The target is a LytTR family DNA-binding domain-containing protein from Leuconostoc.

Target sequence: MKMIYVSFSEKAGFIIFRICLFTTVNKIRRMLGEEKINVKQGSDYLSFKISDIERIYTENHNVFCEINSCKYKLKERIYEMVDLLPHDTFFQISQSEIVNCKFIDKFKLTSTGLYQVILKNDVVTYASRRCMYKIKKEYLK

Starting nanobody, numbered sequentially like the target: DVQLQESGGGLVQAGGSLRLSCAASGSINRDYIYGWWRQAPGKEREFVARILGFGDTKLADSVKGRFTISIDSAENTLALQMNRLKPEDTAVYYCFASHYHRYWGQGTQVTVSS

Predicted structure:
């Protein structure tokens, strides 16, 4: 049984997407967040739960992730991360950026029609119009 | 990069007030979050206050009703008005700006004596 709960709240120009996903028993492993990703920091090898990744983005031809507000380099390209990550909790918000919905605080519609994506640690990034349209259509009722 | 410079720190008695200022390189921009974090000795850096769009404010519970965050567009500065200061407010206060990445100032010491 798959249950998707989406709450929508608009106040003072903010749109808040809340996506509560209940996956089938066949996907229990992903719900528990036990999958890990390995990253390199200097000579050290670090292992993090995928569910703790806050955002993934391209900068200067490299792909980075952020975990606990710290930046780590990934070997994977953005399109590889899209395939690897749980689709029900990680949203591609542009060609170059993926965010974990767990860490989204709010969306803010700007005067230019783009959406600011504000994370719980006060990072500000942007979702493309195409990506926001897809998110609204697929997850807002 | 955004360059940030804090000023206005110092020593004050409990119950007193201080006003911190933060000058930003370039123009203060309504698309950015601006704010303050602080770090007491031996503790992790903690959130104090932030402002988005020159009007959407958020304050830590420990400072609500005592601190006020504001932007002065004409002076191109961010301000933190701190009233009814307590010894537990003693910390290095860091200005920050956030747009894609977070940028930090060098910090200014605030010391509240009992």
């Amino acid at each position: 049984m798959k249950m998707i709960y989406v709450s929508f709240s608009e106040k003072a120009g903010f749109i808040i997407f809340r996506i509560c996903l209940f996956t089938t028993v066949n996907k229990i492993r992903r719900m528990l967040g036990e999958e890990k990703i390995n990253v390199k920091q200097g000579s050290d090898y670090l292992s993090f739960k995928i569910s703790d990744i806050e955002r993934i983005y391209t900068e200067n031809h490299n792909v980075f992730c952020e975990i606990n507000s710290c930046k780590y380099k990934l070997k994977e390209r953005i399109y590889e991360m899209v395939d690897l990550l749980p689709h029900d909790t990680f949203f591609q918000i542009s060609q170059s950026e993926i965010v974990n919905c767990k860490f989204i605080d709010k969306f803010k519609l700007t005067s230019t029609g783009l959406y600011q994506v504000i994370l719980k640690n006060d990072v500000v990034t942007y979702a493309s119009r195409r990506c926001m349209y897809k998110i609204k259509k697929e997850y807002l009722k | 990069d955004v360059q940030l410079q804090e000023s206005g720190g110092g020593l004050v008695q409990a119950g007193g007030s201080l006003r911190l200022s933060c000058a930003a390189s370039g123009s203060i921009n309504r698309d950015y979050i601006y704010g303050w974090w602080r770090q007491a000795p031996g503790k992790e850096r903690e959130f104090v206050a932030r402002i988005l769009g020159f009007g959407d404010t958020k304050l830590a519970d420990s400072v609500k009703g005592r601190f006020t965050i504001s932007i002065d567009s004409a002076e191109n500065t961010l301000a933190l008005q701190m009233n009814r200061l307590k010894p537990e407010d003693t910390a290095v206060y860091y200005c920050f700006a956030s747009h894609y990445h977070r940028y930090w100032g060098q910090g200014t010491q605030v010391t509240v004596s009992s």

All structures and binding effects described here are computed, not measured.

The first design changes Ile33 to Arg in the nanobody's CDR1, and it outperforms the starting sequence in silico. Ile33 lies against the target's Asp122 and Val124. Arginine gives up the valine but adds a salt bridge to Asp122, a plausible source of the gain. The nanobody also repositions, its Trp37 reaching the target's Ser69 while its Asp31 loses a backbone hydrogen bond to Gln116. This design becomes the running best.

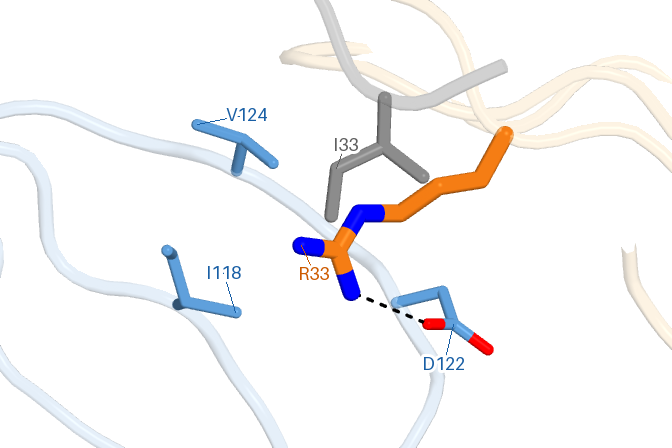
Ile33 to Arg, with the old side chain in gray, the new one in orange and the target's Ile118, Asp122 and Val124 in blue. Throughout, dashed lines are the polar contacts of just the one model drawn; a bond that most other predictions lack is treated as absent in the text.

Changing Phe96 to Leu in CDR3 is predicted to weaken binding greatly. Phe96 only grazes the target's Asp122 in the running best, yet with leucine there the nanobody has no reliable placement. So slight a contact does not explain the loss. Phe96 stays.

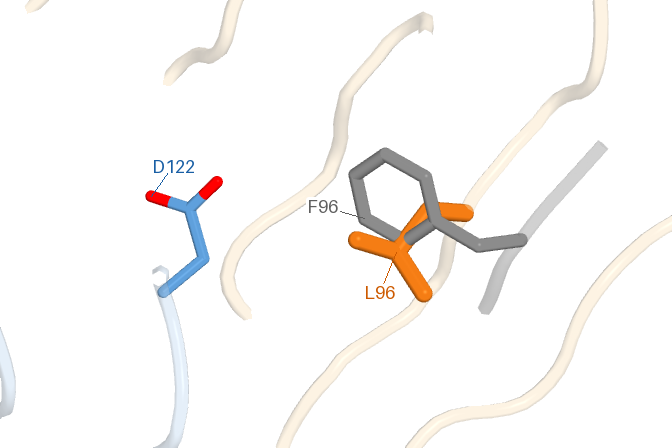
Phe96 to Leu, near the target's Asp122.

With His99 to Trp, also in CDR3, predicted affinity is far lower. His99 hydrogen-bonds to the target's Tyr126 and rests against Val124, with which it also pairs backbone to backbone. No dependable complex emerges for tryptophan, whose larger ring may not fit here, and the histidine is kept.

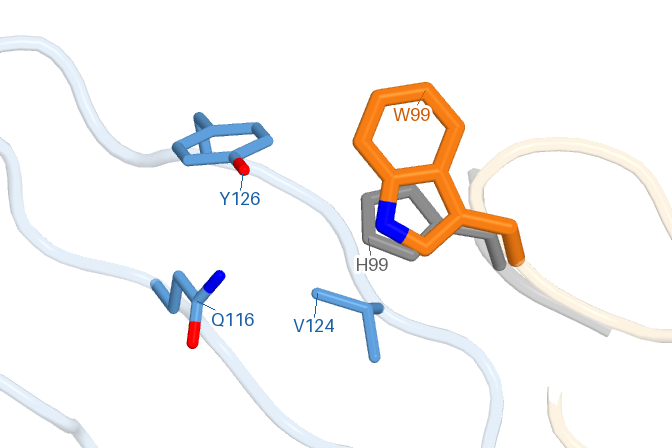
His99 to Trp, with the target's Gln116, Val124 and Tyr126.

Arg33 to Asn is expected to hurt badly. Short and uncharged, asparagine can neither keep arginine's salt bridge to the target's Asp122 nor offer the nonpolar surface isoleucine had. That may be why its binding mode is uncertain. The running best retains Arg33.

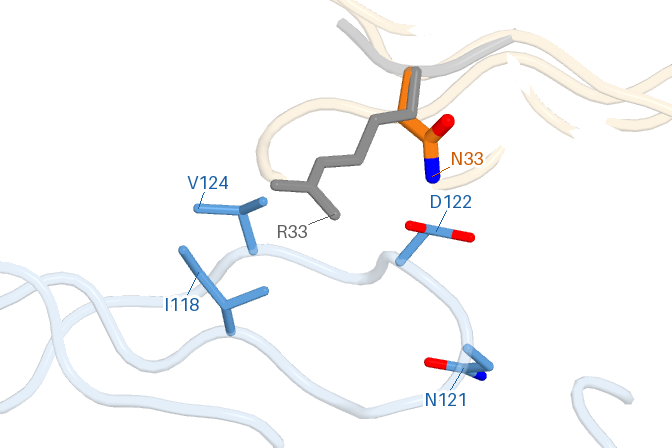
Arg33 to Asn, overlaid on the earlier pose beside the target's Ile118, Asn121, Asp122 and Val124.

The next design combines Arg33 to Ile with Phe96 to Leu, and it outperforms the running best by a wide margin in silico. The nanobody settles differently. Ile33 trades the salt bridge for contact with the target's Ile118, Asp122 and Val124, and Leu96 sits against Asp122. The framework's Trp37 leaves the target's Ser69 to hydrogen-bond with Asp122, and CDR1's Asp31 regains its bond to Gln116.

This sequence differs from the start only by Leu96, so the same leucine that is predicted to hurt alongside Arg33 is predicted to help alongside Ile33. The two positions appear coupled, perhaps because both approach Asp122. Both mutations are carried forward.

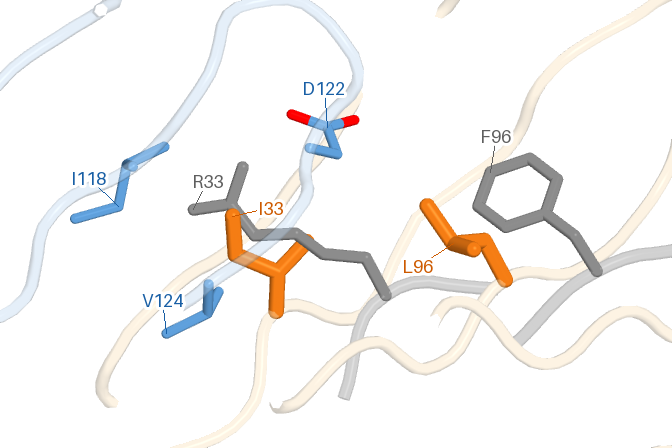
Arg33 to Ile and Phe96 to Leu, with the target's Ile118, Asp122 and Val124.

Gly55 to Thr, in CDR2, is predicted to be neutral. Neither residue makes lasting contact with the target, so the added side chain appears to have nothing to engage. The running best is unchanged.

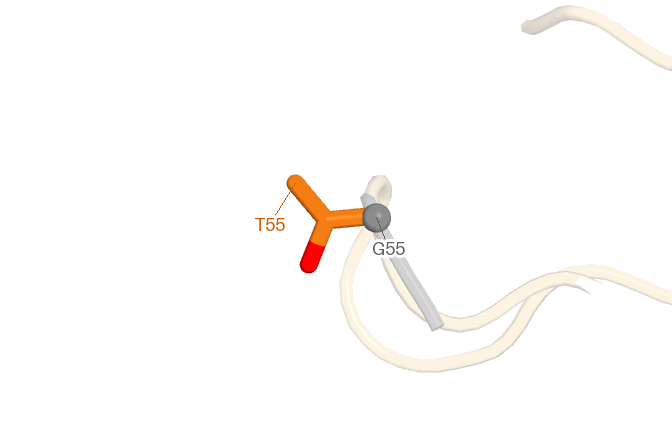
Gly55 to Thr, with no target residue close enough to be drawn.

Predicted affinity is higher when Ile33 goes to Leu. Leucine keeps the contacts with the target's Asp122 and Val124 but not with Ile118. Nearby, CDR3's Ser98 gains a hydrogen bond to the backbone of Val124, while CDR2's Arg50 stops lying against Asp122. Moving the side chain's branch point outward may let CDR3 seat better on the target strand. Leu33 joins Leu96 in the running best.

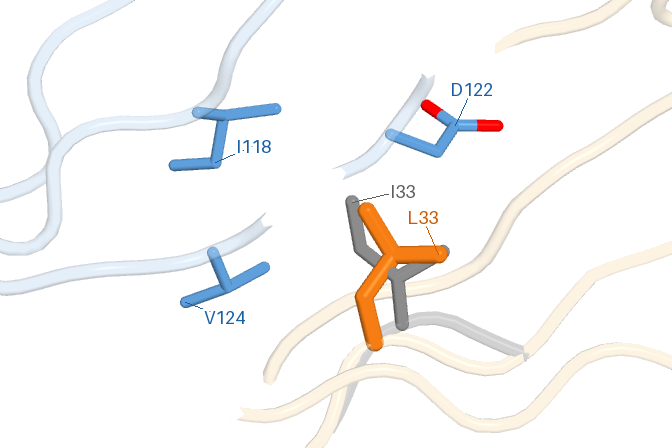
Ile33 to Leu, with the target's Ile118, Asp122 and Val124.

Leu33 to Lys is predicted to be strongly deleterious. Leucine's contacts with the target's Asp122 and Val124 give way to a complex that cannot be modelled with confidence. Although lysine could in principle pair with Asp122, both it and arginine fare poorly when Leu96 is present, suggesting that this arrangement prefers a nonpolar residue at 33. Leucine remains.

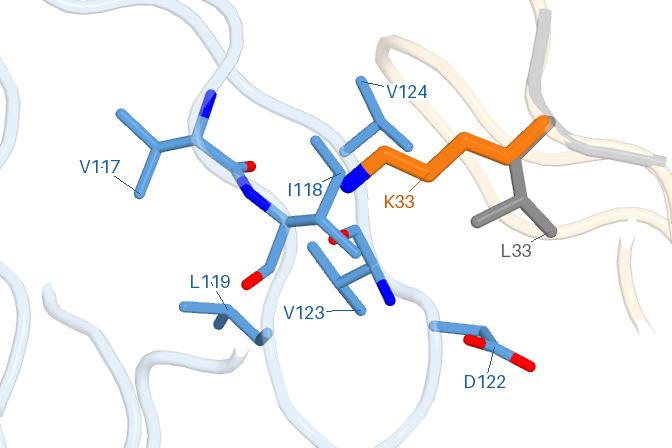
Leu33 to Lys, overlaid on the earlier pose beside target residues including Ile118, Asp122 and Val124.

Mutating Leu52 to Glu in CDR2 leaves predicted affinity about the same. Leu52 leans on the target's Lys108 and Ile118. Glutamate keeps the Ile118 contact and forms salt bridges with Lys106 and Lys108, but the nanobody's Asp56 loses its own bridge to Lys108. The new pairings may partly replace an existing one, and charged groups pay a price for shedding water. The mutation is not adopted.

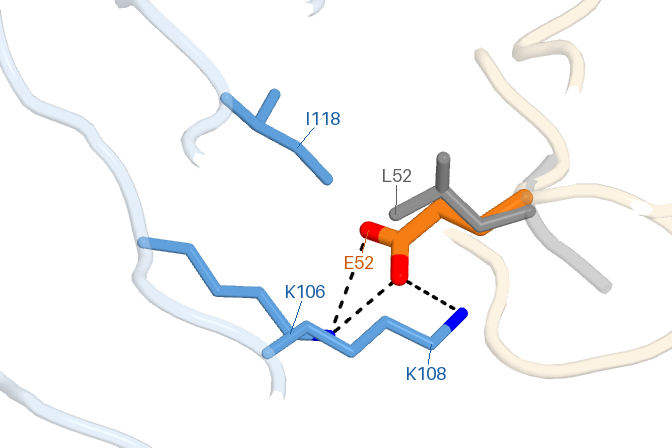
Leu52 to Glu, with the earlier nanobody overlaid on the new pose beside the target's Lys106, Lys108 and Ile118.

A design with Leu52 to Tyr and Leu96 to Pro underperforms severely in silico. The leucines meet the target at Lys108 and Ile118 and at Asp122, respectively, and the variant finds no convincing position. Tyrosine could crowd its site, or proline could distort the strand leading into CDR3, but their effects cannot be separated. Both leucines stay.

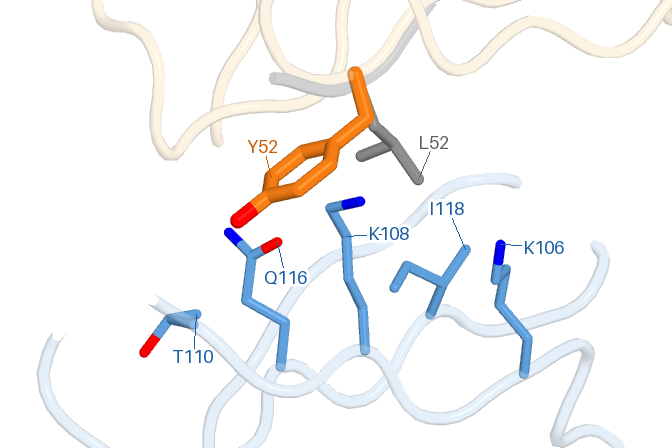
Leu52 to Tyr, overlaid on the earlier pose beside the target's Lys106, Lys108, Thr110, Gln116 and Ile118.

Together, Ser98 to Leu and His99 to Gly are predicted to weaken binding sharply. Ser98 hydrogen-bonds to the target's backbone at Asp122 and Val124, and His99 both touches and hydrogen-bonds to Tyr126. Leucine has no hydroxyl and glycine no side chain, so either could account for the unresolved binding mode. Neither is kept.

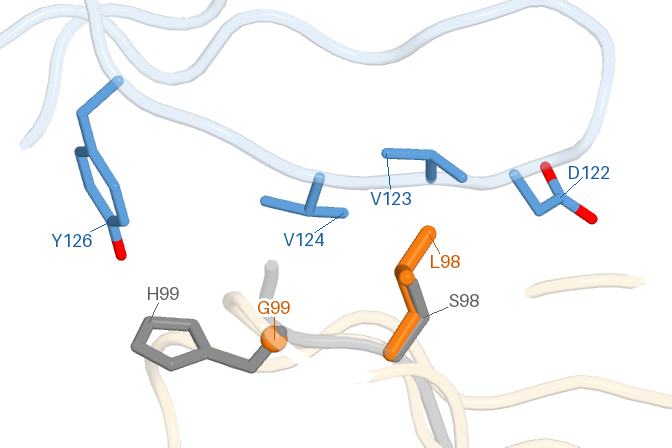
Ser98 to Leu and His99 to Gly, overlaid on the earlier pose beside the target's Asp122, Val123, Val124 and Tyr126.

Pairing Asp31 to Gly with Arg102 to Gly gives a much lower predicted affinity, with no trustworthy model of the complex. Asp31 binds the target's Gln116 through a backbone hydrogen bond. Arg102, in CDR3, hydrogen-bonds to Ser69 and the Asn121 backbone and lies along Asn121, Asp122 and Val123. Losing the arginine looks the greater sacrifice, though this design cannot assign the blame. The running best stands.

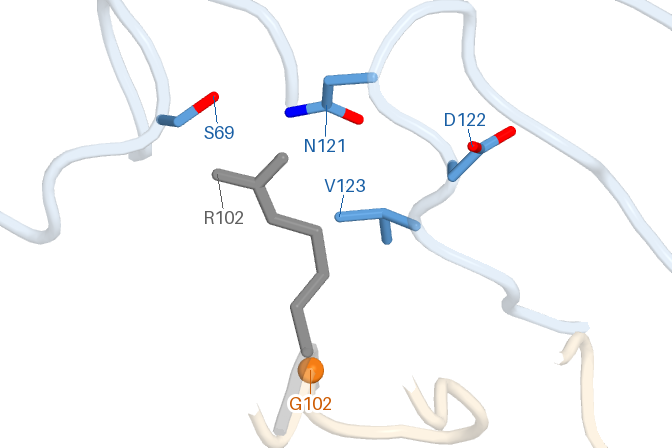
Arg102 to Gly, overlaid on the earlier pose beside the target's Ser69, Asn121, Asp122 and Val123.

Arg102 to Trp, made alone, is expected to hurt considerably. Where arginine reaches the target's Ser69 and Asn121, the tryptophan variant cannot be placed reliably. Bulk is apparently no substitute for a long, flexible hydrogen-bond donor, and Arg102 is retained.

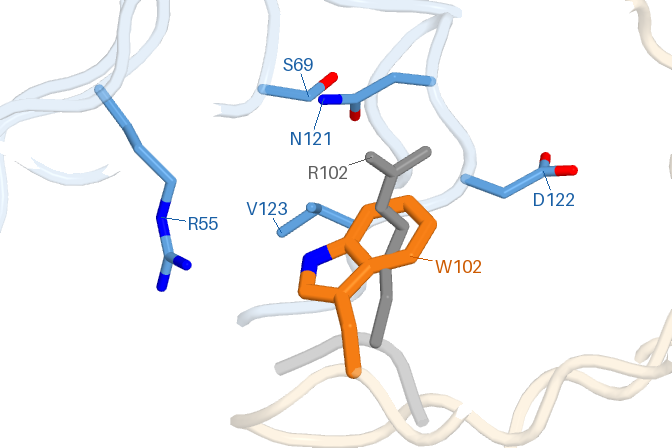
Arg102 to Trp, overlaid on the earlier pose beside the target's Arg55, Ser69, Asn121, Asp122 and Val123.

His99 to Arg with Tyr100 to Trp underperforms the running best in silico. Arg99 reproduces histidine's contacts with the target's Tyr126. Trp100 keeps the backbone hydrogen bonds to Arg55 and Val124 and still touches Tyr126, but loses tyrosine's contact with Thr125. That loss may matter, although either mutation could be responsible. Both are dropped.

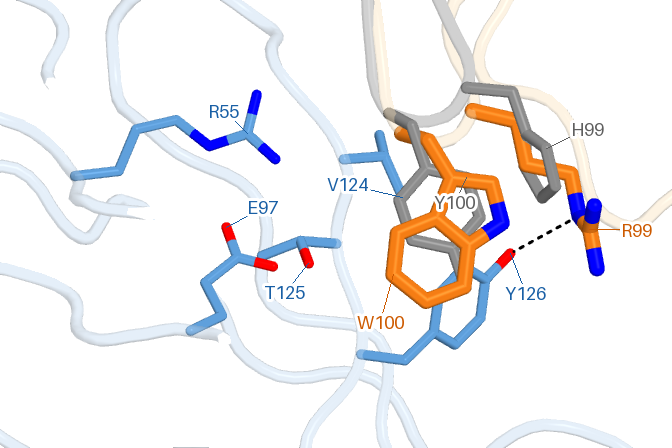
His99 to Arg and Tyr100 to Trp, with the target's Arg55, Glu97, Val124, Thr125 and Tyr126.

For Gly53 to Asn in CDR2, the predicted effect is neutral. Glycine has no steady partner, whereas asparagine touches and hydrogen-bonds to the target's Lys108. The nanobody's Leu52 loses its contact with that lysine, however, so the changes may cancel. Gly53 stays.

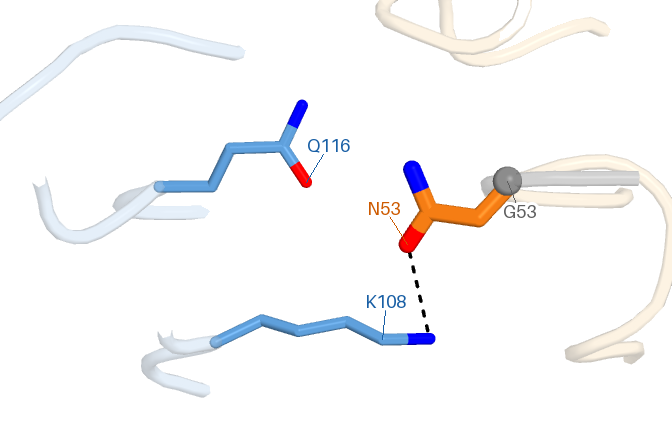
Gly53 to Asn, with the target's Lys108 and Gln116.

Tyr100 to Ile is predicted to weaken binding. The backbone hydrogen bonds to the target's Arg55 and Val124 survive, as does the contact with Tyr126, but the Thr125 contact disappears and the nanobody's Asp56 loses its salt bridge to Lys108. Since tryptophan also misses Thr125, tyrosine's shape may suit this spot particularly well. The mutation is not carried forward.

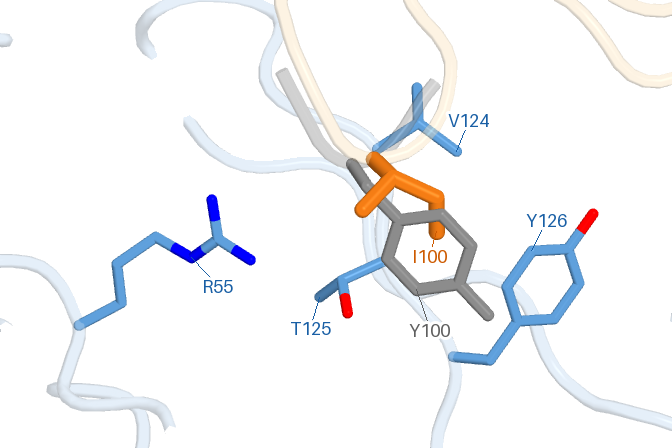
Tyr100 to Ile, with the target's Arg55, Val124, Thr125 and Tyr126.

The best design overall differs from the start by Ile33 to Leu and Phe96 to Leu. Its predicted affinity is far higher, and its interface is modelled with confidence.

Final sequence: DVQLQESGGGLVQAGGSLRLSCAASGSINRDYLYGWWRQAPGKEREFVARILGFGDTKLADSVKGRFTISIDSAENTLALQMNRLKPEDTAVYYCLASHYHRYWGQGTQVTVSS

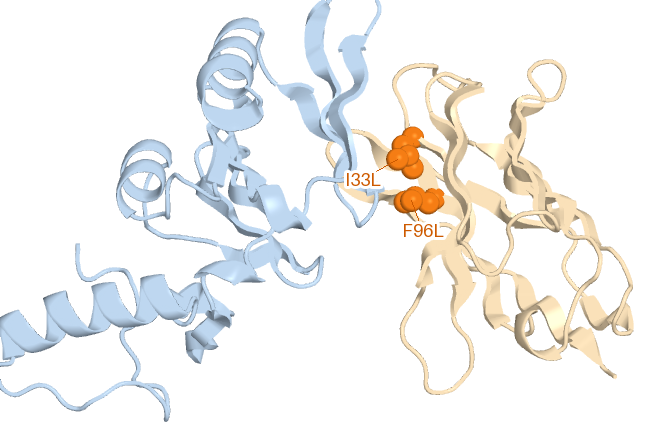
The whole final complex, with the target in pale blue, the nanobody in pale orange and the side chains that differ from the start as orange spheres.

The predictions favor a binder that surrounds the target's Asp122 and follows the strand through Tyr126. Leucines at nanobody positions 33 and 96 suit this site together, with Leu33 also covering Val124. Trp37 hydrogen-bonds to Asp122, Phe47 rests against it and Arg50 supplies a salt bridge.

In CDR3, the favored residues are a small hydrogen-bonding serine at 98 for the target's backbone, histidine at 99 for Tyr126, tyrosine at 100 for Thr125 and Tyr126, and arginine at 102 for Ser69 and Asn121. His101 meets the target's Tyr57 and Glu59, though its contribution is untested. In CDR2, Asp56 and Lys58 complement the target's Lys106, Lys108 and Asp105, and position 52 accepts leucine or glutamate. Additional polar contacts to those target lysines bring no predicted gain.

The predictions argue against tryptophan at 99 or 102, isoleucine at 100, asparagine at 33, and a positive charge at 33 once Leu96 is present. Positions 33 and 96 are best judged as a pair.